Substitutions in a minibinder against a ribbon-helix-helix antitoxin

The starting design is a helical minibinder of 84 residues with no reliably predicted position on its target, a ribbon-helix-helix domain protein from Eubacteriales that is the antitoxin component of a toxin-antitoxin system. All structures and effects of sequence changes described here are computed, not measured.

Target sequence: MTGRNIARYMRLDRLIPELKDAVDKGTLAMVAAVDLSYLNVKMQKLIQQVAEAEGKKLKSKQALELRKMGKEITKEGIESVLVGKERKKPQSVSAKLPVELYEKYFAQTDAGAVQEILEKALEGYFGKEAAGVWQGRS

Starting binder sequence: SNAEDMAYIIVKLILKEKKAAPGKPLSKIETLWIDLALEMLRNSKDGGSKRFRRARRILRKLKKSKSPKERIRLLEEALEILAQ

Predicted structure:
């Protein structure tokens, strides 16, 4: 073990009690804890509070990401790191259509109308039984 | 020596924590620090000295201790040795 590595592990004294406790319980890896030790007390408290509220264990990669954010850490930033793409549902999704399918149905269609047509088609396919929209008996 | 100084700092830090919360067992972090101190003292050029061997023996006993009062006594004894 080099002197630099020893100094890094000595930083664990700078952890708030709740994060030290997490190391003891095994919910926070020692390497992750070292990365969090570079953050100030306010940021450590915020990270602990968000992780607890989300019911998430902080992984080593996430701890490193938070360390890199440094003084720019926000509640939203912590939630993004811990929850990732599940933090909020996307406003839209994309799907790849075969070019042949797109040309068959949309080649002559104004781009603004494509979404409207898709909405109507999806409503027709998944629509309520009351309107008789399930006409495809194939 | 640098190893002795670092081991002294580690022992002093753990003693402070144990005096503040004497009933609490050694944490994983404190155990890591003890292991680091043991490694530094063993690998020092003075690692074969009676003083460093005694310090290491005390630190190994500390890791196995289940008595809060014994932990504090061992930490204080280690500090005294490392301060010489």
């Amino acid at each position: 073990m080099t002197g630099r590595n020893i100094a890094r592990y000595m930083r664990l004294d700078r952890l708030i009690p709740e994060l030290k406790d997490a190391v003891d319980k095994g919910t926070l890896a020692m390497v992750a804890a070292v990365d969090l030790s570079y953050l100030n007390v306010k940021m450590q408290k915020l990270i602990q509070q968000v992780a607890e509220a989300e019911g998430k264990k902080l992984k080593s990669k996430q701890a490193l990401e938070l360390r890199k954010m440094g003084k720019e850490i926000t509640k939203e930033g912590i939630e993004s790191v811990l929850v990732g793409k599940e933090r909020k549902k996307p406003q839209s999704v994309s799907a790849k259509l075969p070019v042949e399918l797109y040309e068959k149905y949309f080649a002559q269609t104004d781009a603004g109308a494509v979404q409207e047509i898709l909405e109507k088609a999806l409503e027709g396919y998944f629509g309520k039984e009351a309107a008789g929209v399930w006409q495809g008996r194939s | 020596s640098n190893a002795e100084d670092m081991a002294y700092i580690i022992v002093k830090l753990i003693l402070k924590e144990k005096k503040a919360a004497p009933g609490k067992p050694l944490s994983k972090i404190e155990t890591l620090w003890i292991d680091l101190a043991l490694e530094m003292l063993r690998n020092s050029k003075d690692g074969g000295s009676k003083r460093f061997r005694r310090a290491r023996r005390i630190l190994r006993k500390l890791k196995k201790s289940k008595s809060p009062k014994e932990r504090i006594r061992l930490l204080e004894e280690a500090l005294e040795i490392l301060a010489q």

Each variant is made from the best design so far, called the incumbent, and compared with it.

1. E39->M replaces a glutamate in the binder's second helix, which has no dependable contacts at this stage, with flexible, nonpolar methionine. Is predicted binding preserved? Result: No, it's reduced. The variant also lacks a reliable pose, so no contact explains the decline.

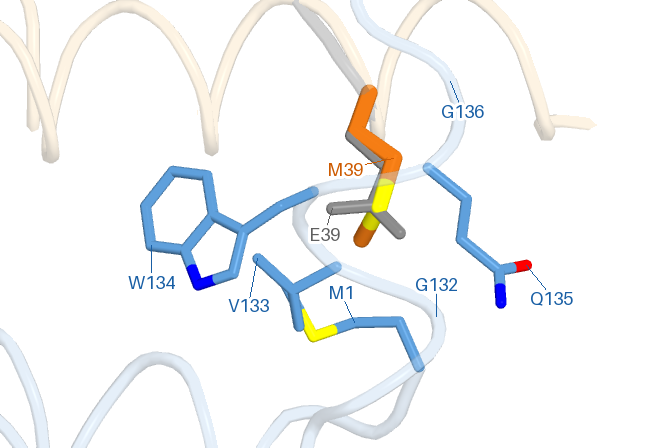
E39->M, with the old binder laid onto the new pose, showing the old side chain in gray, the new one in orange and target M1 and G132 to G136 in blue. Dashes in these pictures mark polar contacts in a single prediction; the discussion ignores those that don't recur across predictions.

2. W33->F keeps an aromatic ring in the second helix but makes it smaller and removes its hydrogen-bond donor. The tryptophan has no assignable partners in the starting design. Is this variant worth pursuing? Result: No, it is predicted to bind worse. Its placement is too uncertain to show why.

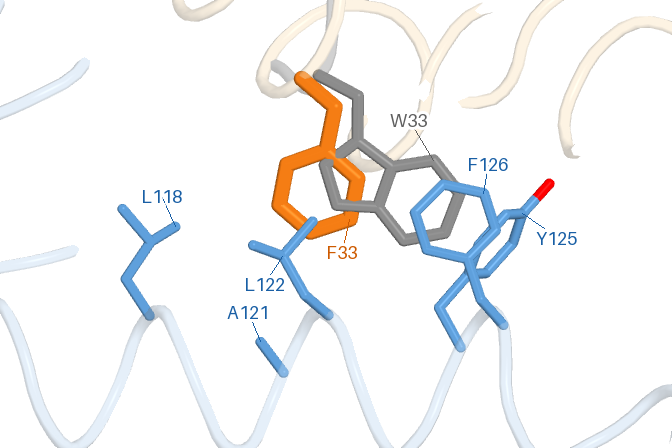
W33->F, with the old binder laid onto the new pose, beside target L118, A121, L122, Y125 and F126.

3. I29->E puts a negative charge in place of a second-helix isoleucine whose contacts are likewise undefined. Would the binder bind better or worse? Result: Worse, by prediction. Losing nonpolar surface may be the cost, but there is no trustworthy complex in which to check that idea.

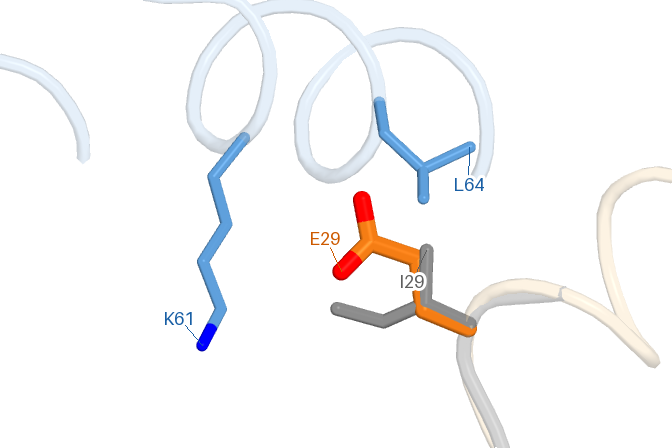
I29->E, with the old binder laid onto the new pose, beside target K61 and L64.

4. K28->N exchanges the neighboring lysine, also without established partners, for short, neutral asparagine. True or false: this variant would outperform the incumbent. Result: False, it is expected to underperform. The pose remains unsettled and offers no explanation.

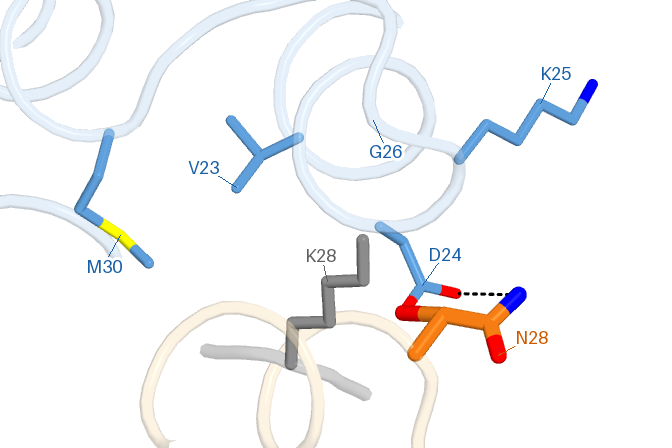
K28->N with target V23, D24, K25, G26 and M30.

5. E39->S returns to the second-helix glutamate, still without a defined contact, and substitutes small, polar serine. Could this boost binding? Result: No, it likely reduces it, according to the prediction. The binder again finds no clear site, and serine joins methionine in ranking below glutamate.

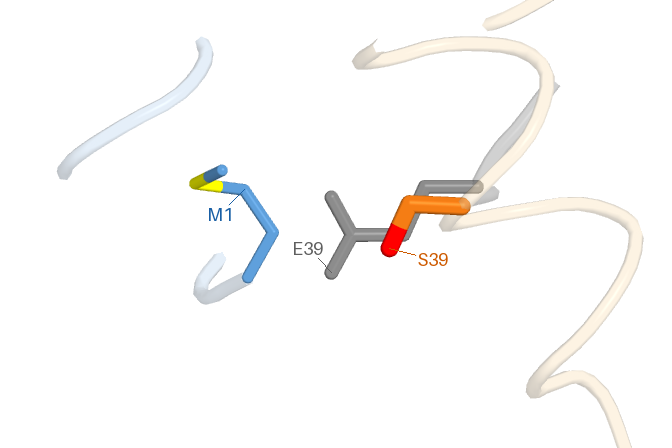
E39->S with target M1.

6. E39->K reverses the charge at that same position. Is this a gain, a loss or neutral for binding? Result: A predicted loss. No reliable contacts emerge. Nonpolar, polar and positive replacements all fare worse, which hints that the negative charge itself is useful.

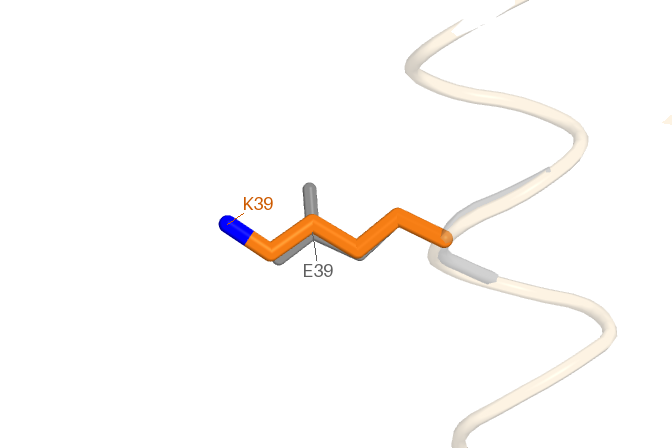
E39->K, with the old binder laid onto the new pose and no target residue near enough to draw.

7. K28->H replaces the second-helix lysine, whose partners remain unknown, with a mostly uncharged ring. Is predicted binding preserved? Result: No, it falls, and the starting design remains the incumbent. Histidine and asparagine both give up lysine's reach and steady positive charge, but without a settled pose that reason is only a guess.

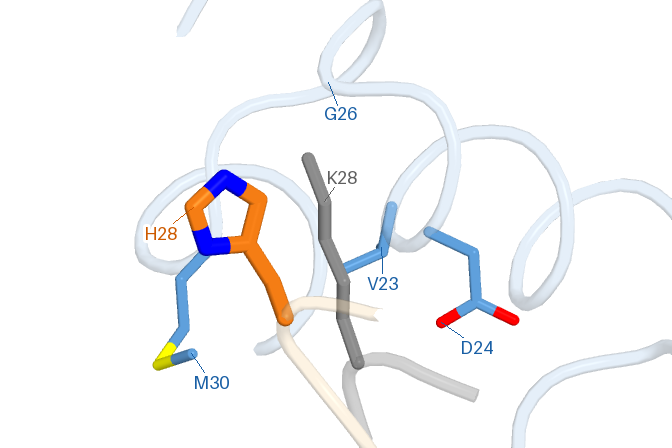
K28->H with target V23, D24, G26 and M30.

8. I9->G removes the side chain of a first-helix isoleucine that has no assignable contacts. Is this variant worth pursuing? Result: Yes, it is predicted to bind better, and it becomes the incumbent. The binder now has a credible pose, although its G9 makes no consistent contact with the target. Glycine usually destabilizes a helix, so the benefit may come from removing bulk that hindered the fit. The contacts alone do not establish this.

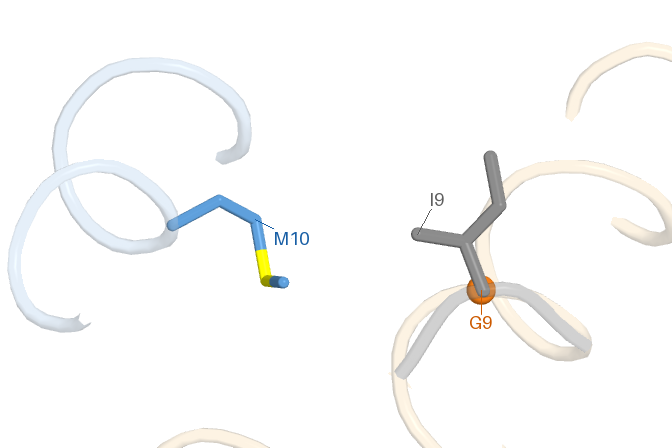
I9->G with target M10.

9. L32->Y puts a larger, aromatic side chain in the second helix, where the incumbent's leucine rests against target Y9 and M30. Would the binder bind better or worse? Result: Worse, as modelled, so leucine stays. Tyrosine meets the same two residues, and the contacts therefore do not explain the drop. Its flat ring and hydroxyl may suit this nonpolar patch less well than compact leucine.

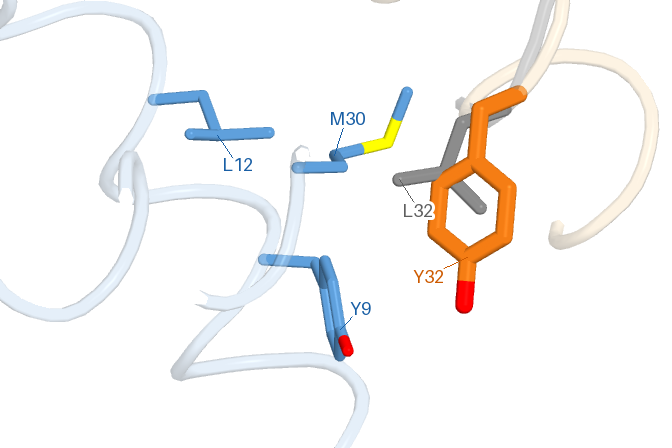
L32->Y with target Y9, L12 and M30.

10. W33->N swaps the second-helix tryptophan for a small amide. In the incumbent, the tryptophan hydrogen-bonds to the backbone of target Y9 and lies against target M10, L12 and D13. True or false: this variant would outperform the incumbent. Result: False, it is predicted to underperform by a wide margin. The binder loses its defined pose. Asparagine can donate a hydrogen bond, but it probably lacks the reach and broad surface this site needs.

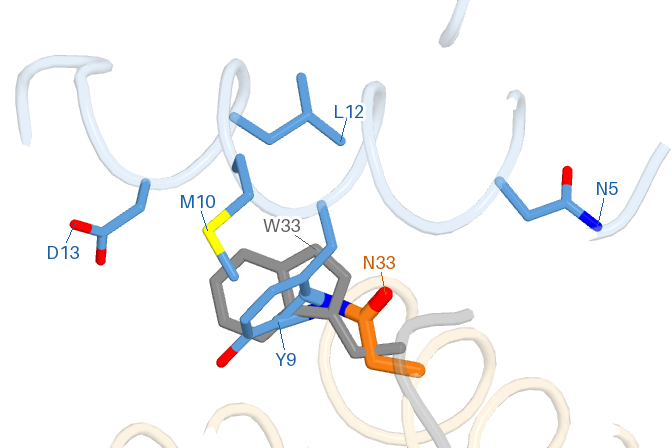
W33->N with target N5, Y9, M10, L12 and D13.

11. E4->A in the first helix and E30->A in the second together replace two glutamates, neither in consistent contact with the target. Could the pair boost binding? Result: Yes, predicted binding improves, and both substitutions join I9->G in the incumbent. Neither alanine makes a lasting contact. Elsewhere, binder E17 no longer sits close to the like-charged target D13, and binder I29 loses its contact with target V23. Less repulsion, or alanine's preference for helices, could account for the gain, but neither substitution can be credited alone.

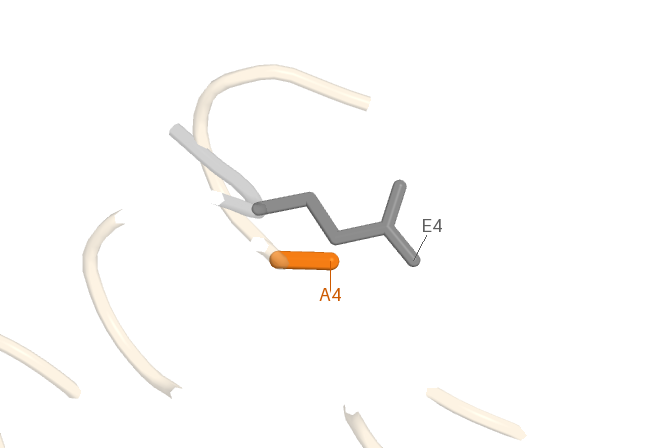
E4->A, with no target residue near enough to draw.

12. D5->N neutralizes a first-helix aspartate that has no regular partner on the target, while keeping nearly the same shape. Is this a gain, a loss or neutral? Result: Neutral, with predicted binding about level, and the incumbent keeps its aspartate. Asparagine finds no partner either. Removing a negative charge from the binder is apparently not enough in itself.

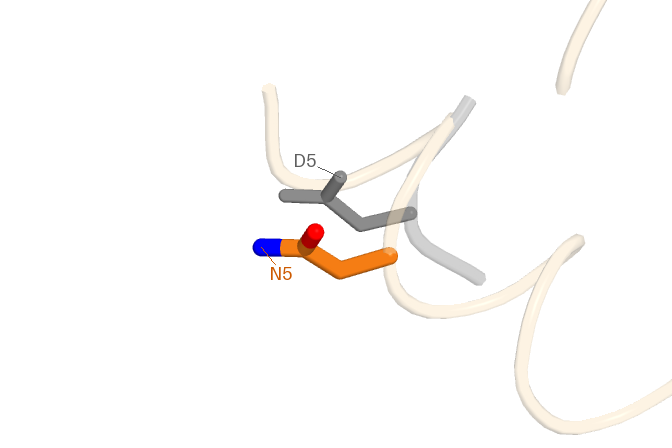
D5->N, with no target residue within drawing range.

13. E39->L places a branched, nonpolar side chain in the second helix, where glutamate now just grazes target T2. Is predicted binding preserved? Result: No, it's sharply reduced, and the pose becomes unreliable. So faint a contact cannot explain so large a drop. As with methionine, serine and lysine, the common change is loss of the carboxylate, which may act through longer-range attraction or through the binder's own structure.

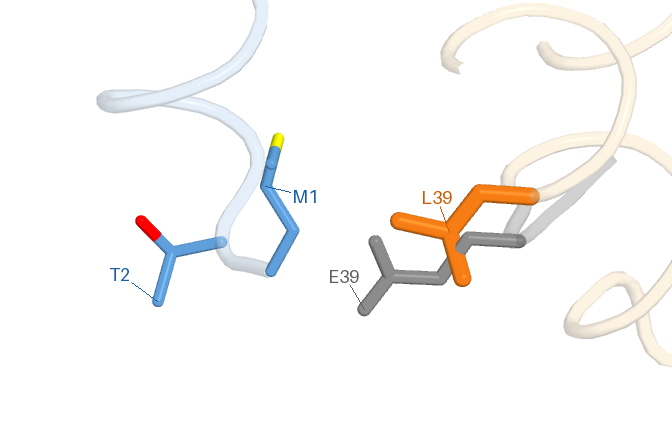
E39->L with target M1 and T2.

14. M6->V and W33->V introduce a short, branched side chain into each of the first two helices. Binder M6 only brushes target I6, while binder W33 hydrogen-bonds to the backbone of target Y9 and presses against target M10, L12 and D13. Is this variant worth pursuing? Result: No, it is predicted to bind far worse. No dependable pose remains. The tryptophan is the likelier cause, given the phenylalanine and asparagine results, but this variant cannot separate the two substitutions.

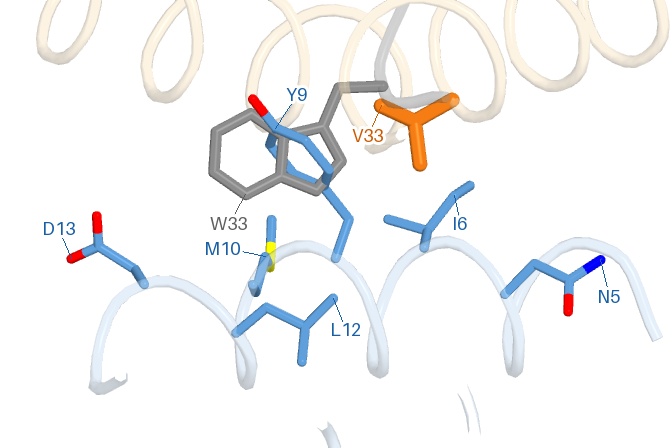
W33->V with target N5, I6, Y9, M10, L12 and D13.

15. I10->L moves the branch point of a first-helix side chain that sits against target M10, without changing its size. Would the binder bind better or worse? Result: Far better, by prediction, and this variant becomes the incumbent. Leucine reaches target I6 as well as M10. Binder K16 also gains a salt bridge to target D13, while binder W33 gives up its contact with target M10. Leucine's shape and greater helix preference plausibly let the first helix seat more closely.

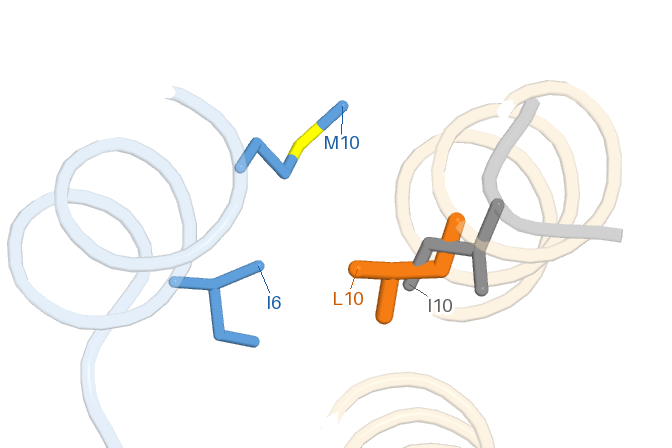
I10->L with target I6 and M10.

16. S27->M lengthens a binder loop residue that only skims target D24. True or false: this variant would outperform the incumbent. Result: False, it is expected to underperform, so serine stays. Methionine lies against target K20 and D24. Binder E17 gains a salt bridge to target K20 but again approaches the negative target D13, and binder I29 trades target M30 for V23. The renewed repulsion and shifted packing may outweigh the added contacts.

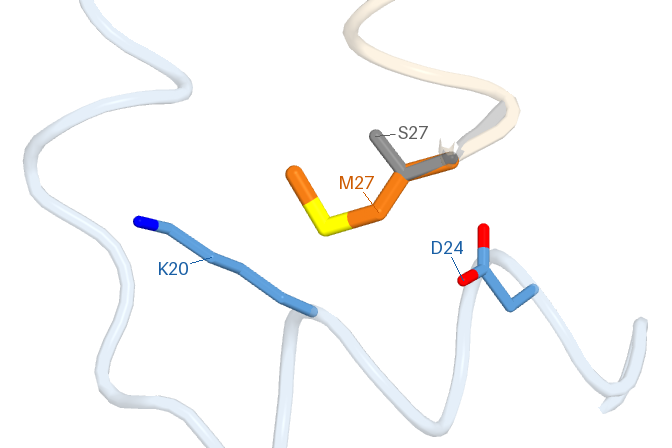
S27->M with target K20 and D24.

The best design overall is variant 15, which carries E4->A, I9->G, I10->L and E30->A. It is predicted to bind far better than the start, with a confidently modelled interface.

Final binder sequence: SNAADMAYGLVKLILKEKKAAPGKPLSKIATLWIDLALEMLRNSKDGGSKRFRRARRILRKLKKSKSPKERIRLLEEALEILAQ

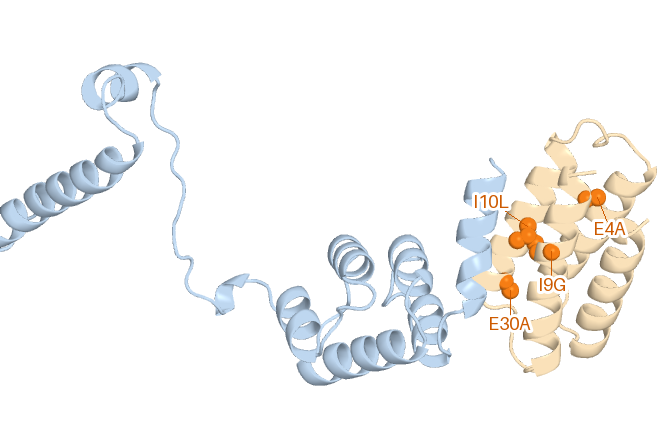
The whole final complex, with the target pale blue, the binder pale orange and the side chains that differ from the start as orange spheres.

The predictions favor a largely nonpolar binder face, formed by two helices, against the target's amino-terminal region. On the first helix, binder M6, L10 and L13 together cover target I6 and M10, with leucine much preferred to isoleucine at position 10, and positive K16 pairs with target D13. On the second, binder W33 supplies both a broad ring against target L12 and D13 and a hydrogen bond to the backbone of target Y9. Aliphatic side chains flank it: binder I29 meets target L12, K20 and M30, and binder L32 meets target Y9 and M30. Binder L36 and M40 extend the face over target M1, I6 and Y9. At the edges, binder K28 rests on target V23 and D24, hydrogen-bonding to D24 through its own backbone, and binder E39 lies against target M1.

Away from direct contact, the predictions favor glycine over isoleucine at binder position 9 and, as a pair, alanines at 4 and 30. They disfavor shrinking binder W33, removing the acid at 39, or placing glutamate at 29, tyrosine at 32, asparagine or histidine at 28, or methionine at 27. More tentatively, they favor keeping the binder's negative charges away from target D13.